# Recognition of anthranilate phosphoribosyltransferase by a minibinder

The target was a bacterial anthranilate phosphoribosyltransferase.

Target sequence: MYKEQSLSRFGAYIQNLMNGKDLTQTESRNLFGEILQNKQPEIHQGAFLAALSAKGETVDEIAGAWQAIRSFDTQTVDMSQAFPLVENSGTGMDSLKTFNISSAAAIVAASGGARIARHASRALTSQCGAVDILESLGVDMNCSAETVVHSVQSVGIGLFNGMSEKIHPNALFRILKHMRFGSTLNISASLAGPCLPTHGLRGVYSDKIIPKVTHVMQSIGYQKGMVVHGFDSKKEKGMDELSILGESIISEFDNKSQAQTYTICPEDLGLKRSSYQDIAAYGNVKDEAIRFLKVISGKGHEACIDITCLNAGAILYLIADCDNIQKGVEKARQLIDSQKAIQTLVHWVKTQTEDGHDGVKMLLNVSESAGLRKFMDDLF

Starting binder sequence: SREFVDLFERLVKNLSEERKEEVRDAFAFAALSYFEDRGNSEAYDELEDLYEAGDWDGFKETFLRKAS

Co-folded model of the target and the binder:
């Protein structure tokens, strides 16, 4: 039966990986394609992933896995009319757990004219993910990819739910539901959204993987990018965001040119250092949604607003709206203070929606809990 | 099943703790999927508890016992 020839061929690749032999990008795409299509026994799929992780993943292997996910388990869309198109997701898995800085930053940057198409997931731990927070605020996380595209075009922001069968029909979730730590598949999956962004602000859980992620983003077609890791005050722990607790390291690239690596400190940008406790994750969706709404409204804790402005400012710099990150931070604060950011959230809730979804009611319920109902009523 | 566990042991022997965690996740994916696809909820639940507890020796031993 042809299954035995397939098993022997696949087993030979596993053995090559165990012997330290790298896959070509094409080999990686084909083998991950077999895994995603569930065309190999579970034991062989696990052995492949284990051997690849133990060997250490190359740029070509990660890019090949990315191609496989997009080819075999992603509802793709053409967003070329919306270029420059930004994506600002991180790897997760960082040692400092914070509120959802990147989602807040995306809304602020979109209110400043950025076009942002995000690809994110629900939390797989006790912490709240981007999908969980934005769903509680009224963004429809079960809508079609076409509705998300419309939202990007008319509001400047949309979010593709990475755990939705409408986005990833079932193969990716089948594998990731059993995994706690990063792998080639997690890195590739976070980058494998429905669209092809031209610009990326990519947070990573460790400064040690910055060069690899930079090269992967260049390999899969990003025109411009910033790969970032933010440190705490003692440079002992970090986040997959730009930090106001300590310095951040940035790898910035333009097309295929050699990336430039540098550090920034909050003081260089007119921001003061804050304590981790001011931005630490709460661990429940309700309280995080309340905090999120307050931050976007300019009524939250100053540390949360500052780190949101830092990360939004980086996006505004990245798309060449601002000449440097500091001017981006200043513009991000103006977008919050002038209510453009909160108006963008309201417009997003009204636009990324399908029949049977009452996002306005959900947003107003959180507004009531936040003590902001009257403020929010004036925005409708 | 013994061959799979032997592969796992070989792969983690000289790895950093971070890299061991990644390899362990791939092993757990395979073992949990194996029993889930066969409808063996008892084995699945026992392995899931050991995985969440970080008891990798217990996980390996239980997998070998249940898969034999």
């Amino acid at each position: 039966m042809y299954k035995e020839q397939s098993l022997s061929r696949f087993g030979a690749y596993i053995q090559n990986l165990m012997n330290g032999k790298d896959l070509t990008q094409t080999e990686s795409r084909n083998l991950f394609g077999e895994i995603l299509q569930n065309k190999q026994p579970e034991i062989h799929q696990g052995a492949f992933l284990a051997a690849l992780s133990a060997k250490g993943e190359t740029v070509d292997e990660i890019a090949g896995a990315w191609q496989a996910i997009r080819s075999f388990d992603t509802q793709t869309v053409d967003m070329s009319q919306a270029f420059p198109l930004v994506e600002n997701s991180g790897t997760g898995m960082d040692s400092l757990k914070t509120f959802n800085i990147s989602s807040a930053a995306a809304i602020v940057a979109a209110s400043g004219g950025a076009r942002i198409a995000r690809h994110a997931s629900r939390a797989l731990t006790s912490q709240c993910g981007a999908v969980d927070i934005l769903e509680s605020l009224g963004v429809d996380m079960n809508c079609s990819a076409e509705t998300v595209v419309h939202s990007v075009q008319s509001v400047g922001i949309g979010l593709f739910n990475g755990m939705s069968e409408k986005i990833h029909p079932n193969a990716l979730f089948r594998i990731l539901k059993h995994m706690r730590f990063g792998s080639t598949l997690n890195i590739s999956a976070s980058l494998a959204g429905p669209c092809l962004p031209t610009h990326g602000l990519r947070g990573v859980y460790s400064d040690k993987i910055i060069p690899k992620v930079t090269h992967v983003m260049q390999s899969i077609g990003y025109q411009k990018g910033m790969v970032v890791h933010g440190f705490d005050s003692k440079k002992e722990k970090g986040m997959d965001e730009l930090s106001i607790l300590g310095e951040s390291i940035i790898s910035e690239f333009d097309n295929k040119s050699q990336a430039q690596t540098y550090t920034i400190c909050p003081e260089d940008l007119g921001l003061k250092r804050s304590s981790y406790q001011d931005i630490a994750a709460y661990g429940n969706v309700k309280d995080e949604a309340i905090r999120f709404l307050k931050v976007i409204s300019g009524k939250g804790h100053e540390a949360c607003i500052d780190i949101t402005c830092l990360n939004a400012g980086a996006i505004l710099y990245l798309i060449a709206d601002c000449d440097n990150i500091q001017k981006g931070v200043e513009k991000a604060r103006q977008l919050i203070d002038s209510q453009k950011a909160i108006q963008t959230l309201v417009h997003w809730v009204k636009t990324q929606t399908e029949d049977g979804h009452d996002g306005v009611k959900m947003l107003l319920n959180v507004s009531e809990s936040a003590g902001l109902r009257k403020f929010m009523d004036d925005l409708f | 099943s013994r061959e799979f566990v032997d592969l796992f042991e070989r792969l983690v022997k000289n790895l950093s703790e971070e890299r061991k965690e990644e390899v362990r996740d791939a092993f757990a994916f395979a073992a949990l999927s194996y029993f889930e696809d066969r409808g063996n909820s008892e084995a699945y639940d026992e392995l899931e508890d050991l995985y969440e507890a970080g008891d990798w020796d217990g996980f390996k031993e239980t997998f070998l016992r249940k898969a034999s």

All structures and outcomes described here were computed, and none was confirmed by experiment.

## The first helix and the target's alanine patch

The first design carried Leu7Tyr, and its predicted affinity came out far behind that of the starting binder. Leu7, in the binder's first helix, had rested against Met18 and Ala47 of the target. With tyrosine there, the binder could not be placed reliably. A plausible inference was that this nonpolar spot accommodated leucine but not a longer, rigid ring with a polar tip.

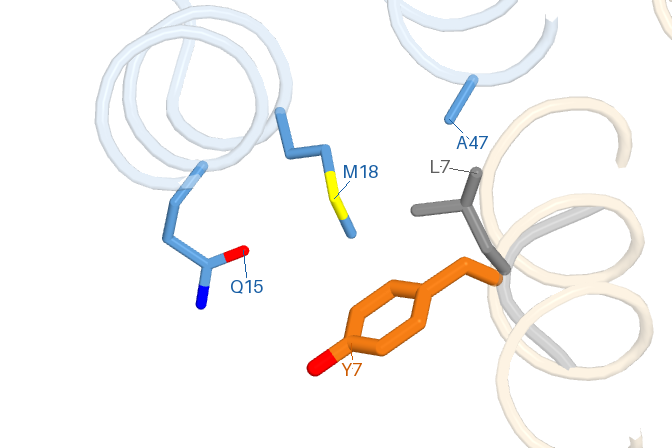
Leu7Tyr laid onto the earlier design's pose near target Gln15, Met18 and Ala47, with the old side chain in gray, the new one in orange and the target's residues in blue. These views use one predicted model apiece and draw its polar contacts as dashes; the text counts only contacts that most of the models share.

Arg10Tyr and Leu11Asn, made together in the same helix, gave a binder predicted to hold far more loosely than the starting design. Arg10 had only grazed target Met18, whereas Leu11 had covered target Ala50, Ala51 and Ala54. No dependable binding arrangement emerged. Alanine methyl groups offer an amide no hydrogen-bond partner, which made Leu11Asn the likelier cause, although the mutations were not separated. Neither was kept.

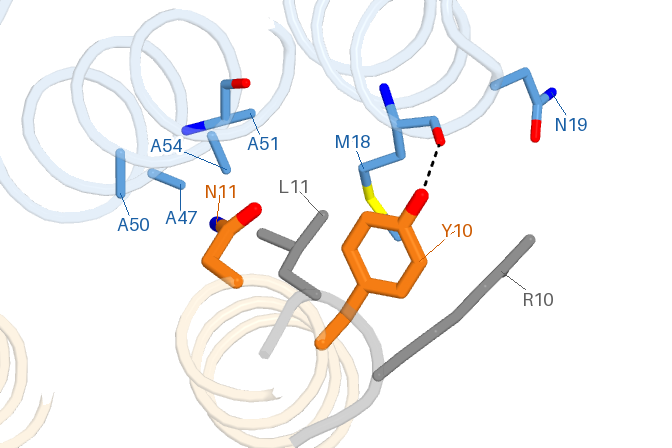
Arg10Tyr and Leu11Asn, shown with target Met18, Ala50, Ala51 and Ala54.

## The second helix and its flanking contacts

Glu22Gln seemed to help binding in the predictions, and it was carried forward in the best design so far. Glu22, early in the binder's second helix, had lain against target Gly182 and close to the negative charge of target Glu57. Glutamine preserved the packing and added a hydrogen bond to the Gly182 backbone. A neutral amide of nearly the same shape probably relieved repulsion while supplying a donor that the carboxylate lacked.

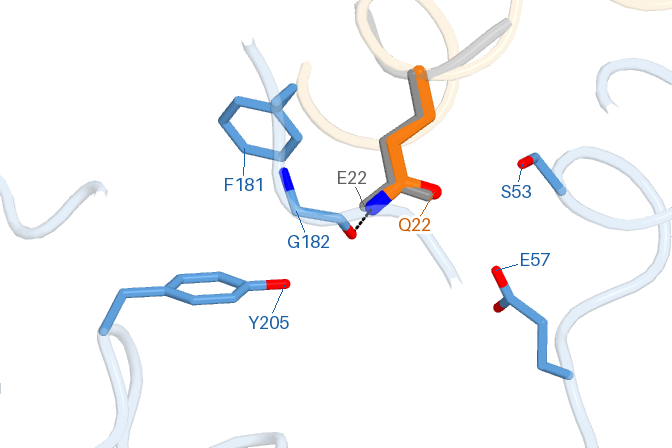
Glu22Gln, shown with target Glu57, Gly182 and Tyr205.

The pair Leu11Val and Arg38Phe was predicted to leave the binder far less potent at binding than the best design so far, and it was dropped. Leu11 had packed against the target's alanine patch, and Arg38, late in the second helix, had formed a salt bridge with target Glu42. The variant had no trustworthy placement. Valine has a shorter reach and favors helices less than leucine does, while phenylalanine cannot form a salt bridge, so either mutation could have contributed.

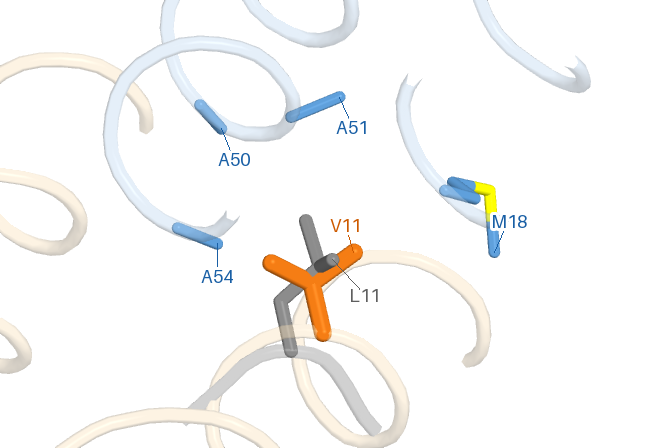
Leu11Val laid onto the earlier design's pose, with target Met18, Ala50, Ala51 and Ala54.

## Around target His178 and the adjoining loop

After Phe29Leu, the modelled interface was far less stable than that of the best design so far, so phenylalanine stayed. From the middle of the second helix, its ring had spanned target Gln45, Gly46 and Leu49 on one side and Ile175, His178 and Met179 on the other. Leucine reached only Ile175 and His178, and the hydrogen bond from binder Gln22 to target Gly182 also disappeared. Hydrophobicity alone was apparently insufficient where a broad ring had bridged separate segments of the target.

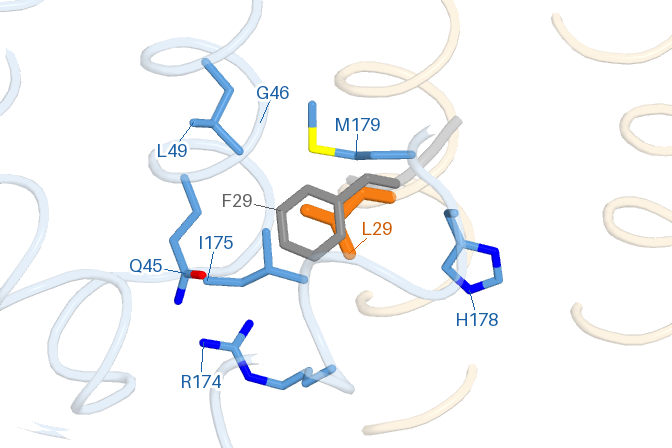
Phe29Leu, shown with target Gln45, Gly46, Leu49, Ile175, His178 and Met179.

Tyr44Thr rendered the binder neither clearly more nor less potent in predicted binding, and it was not retained. Tyr44, in the third helix, had leaned on target His178, while threonine made no lasting contact. Elsewhere, binder Glu36 gained a hydrogen bond to His178, and binder Asp25 gained packing against target Phe181. Either the tyrosine contributed little or these gains offset its loss.

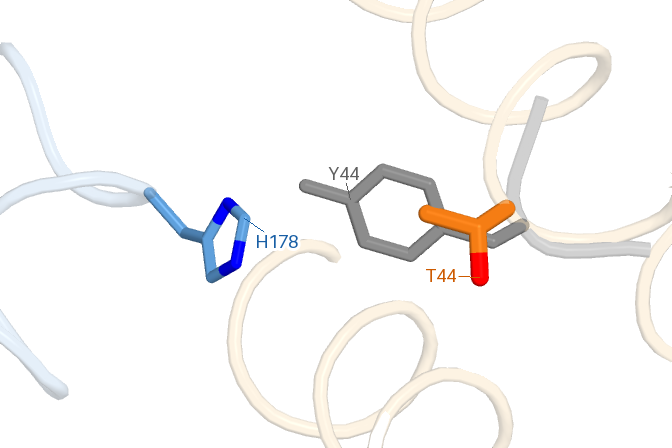
Tyr44Thr, shown with target His178.

The computed affinity of the design with Asp25Glu and Ala26Tyr came out ahead of the best design so far, and both second-helix mutations were carried forward. Glu25 kept the aspartate's packing against target Met179 and Arg180 and its hydrogen bonds to the backbone of Arg180 and Phe181, and it added packing against Phe181. Tyr26 preserved the alanine's contacts with target Leu49 and Ala50, extended to Ser53 and Met179, and hydrogen-bonded to Ser183. The ring seemed to fill space that alanine had left open, but the gain could be assigned only to the pair.

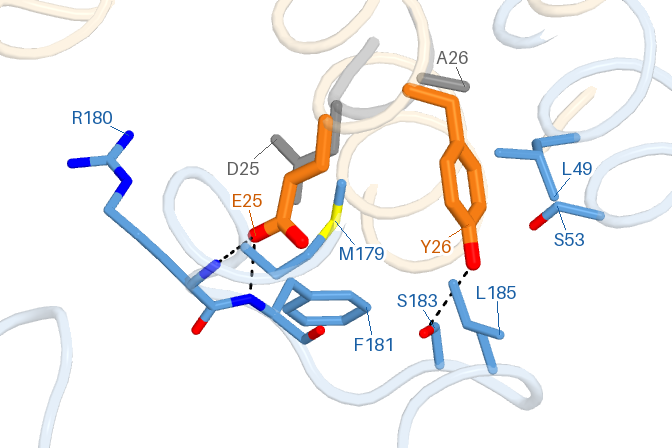
Asp25Glu and Ala26Tyr, shown with target Leu49, Ser53, Met179, Arg180, Phe181 and Ser183.

## Along the target helix from Ile43 to Ala54

With Leu11Tyr and Tyr44Leu, binding was expected to be far looser than in the best design so far, and both were discarded. Binder Leu11 had contacted target Met18, Ala50, Ala51 and Ala54, and binder Tyr44 had contacted target His178. The new complex was too uncertain to interpret. Because position 44 had tolerated threonine, suspicion fell on tyrosine crowding the alanine patch, although leucine at 44 was never tested alone.

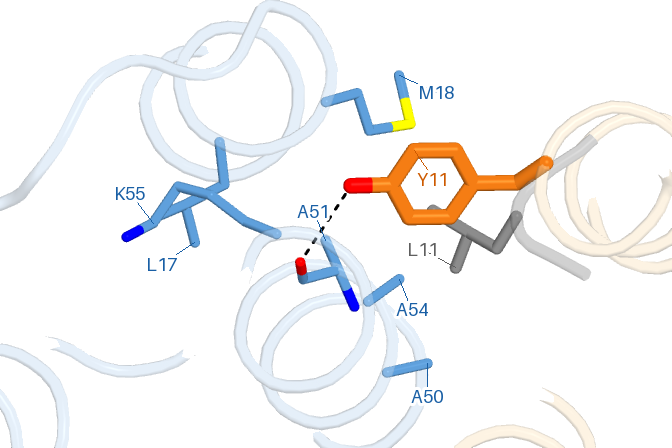
Leu11Tyr, shown with target Met18, Ala50, Ala51 and Ala54.

Ala30Gly seemed roughly neutral for predicted binding and was not adopted. The alanine, in the second helix, had packed against target Ile43, whereas glycine merely brushed Glu42, Ile43 and Gly46. The methyl group therefore appeared to contribute little.

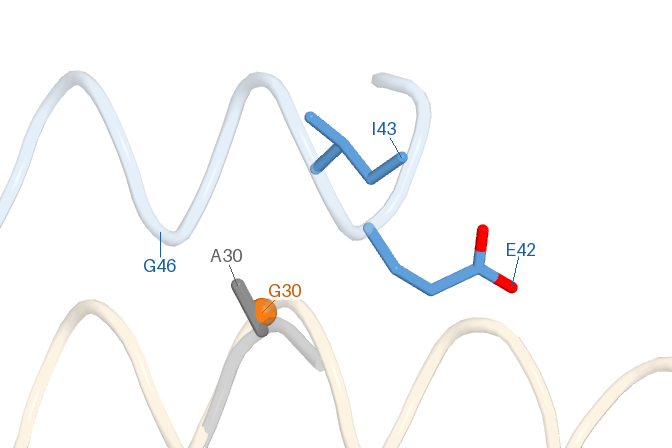
Ala30Gly, shown with target Glu42, Ile43 and Gly46.

Tyr34Phe was predicted to leave the binder about as potent at binding as the best design so far, which remained unchanged. Both rings, one turn further along the second helix, lay against target Ile43. This suggested that the hydroxyl was dispensable at a nonpolar contact.

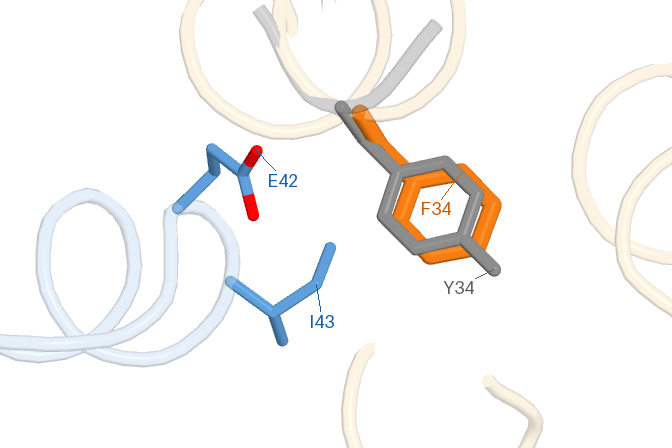
Tyr34Phe, shown with target Glu42 and Ile43.

## Polar contacts at target Glu42 and Lys177 to Arg180

After Tyr51Gln, the modelled interface was more stable, and this became the best design so far. Tyr51, in the third helix, had packed against target Arg180 and hydrogen-bonded to it and to the backbone of target His178. Glutamine kept the packing and the His178 bond, while the link to Arg180 now used the binder's backbone. Binder Glu36 gained a hydrogen bond to His178, but binder Gln22 and Glu25 lost theirs to the target backbone at Gly182 and Phe181, respectively. These mixed changes did not clearly explain the improvement.

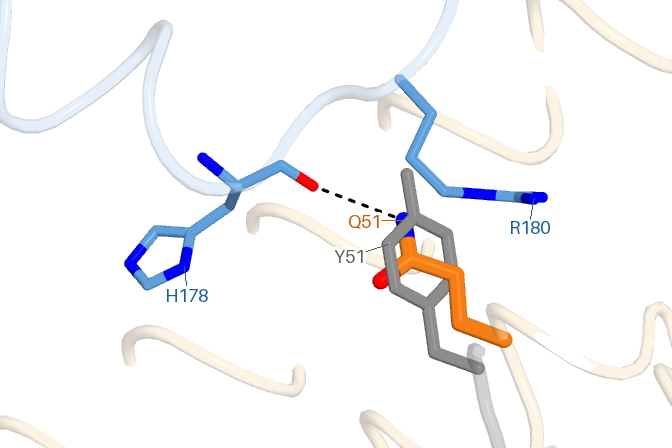
Tyr51Gln, shown with target His178 and Arg180.

Glu36Gln and Arg38Gly together rendered the binder far less potent in computed binding than the best design so far, and neither was kept. Glu36 had formed a salt bridge with target Lys177 and a hydrogen bond with His178, but glutamine only skimmed them. Glycine abolished the salt bridge from position 38 to target Glu42. Binder Val23 also lost its packing against target Ser53, and binder Tyr44 lost a hydrogen bond to His178. The missing charge pairs probably mattered, and glycine may have loosened the second helix, but the separate effects remained unknown.

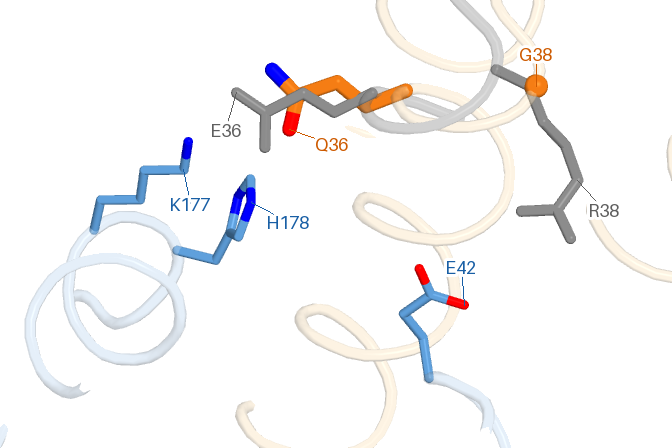
Glu36Gln and Arg38Gly, shown with target Glu42, Lys177 and His178.

The predicted affinity of the Glu52Asp design came out about even with the best design so far, so glutamate remained. Glu52, in the third helix, had scarcely reached target Arg180. Aspartate formed a salt bridge with it, as did binder Glu48. The added pairing brought no evident benefit, perhaps because water competes well for exposed charges.

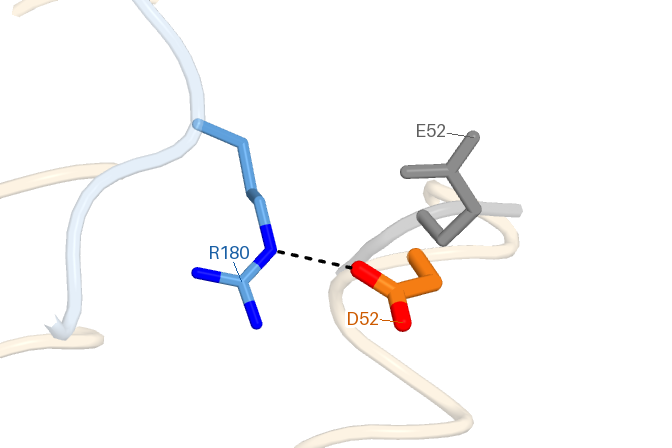
Glu52Asp, shown with target Arg180.

## The interface as a whole

The best design overall combined Glu22Gln, Asp25Glu, Ala26Tyr and Tyr51Gln, and it was predicted to bind far better than the starting binder.

Final binder sequence: SREFVDLFERLVKNLSEERKEQVREYFAFAALSYFEDRGNSEAYDELEDLQEAGDWDGFKETFLRKAS

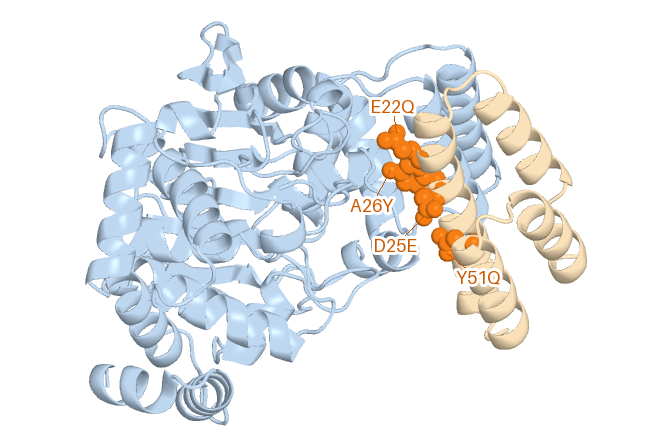
The whole final complex, with the target in pale blue, the binder in pale orange and the side chains that differ from the start as orange spheres.

The predictions favored a binder with Phe29 bridging the target segments around Leu49 and Ile175, and with leucines at 7 and 11 against the nonpolar surface of target Met18 and the alanine patch, although Leu11 was never mutated alone. Beside the target loop, they favored neutral Gln22, which finally hydrogen-bonded to target Tyr205, together with Gln51 and the pair Glu25 and Tyr26. They also favored keeping binder Glu36 and Arg38, judged jointly, opposite target Lys177 and Glu42.

Binder positions 30, 34, 44 and 52 each tolerated a smaller residue without gain. The predictions argued against tyrosine at 7, leucine at 29 and a negative charge at 22 and, less directly, against changing the size or polarity of residue 11 or removing the charges at 36 and 38.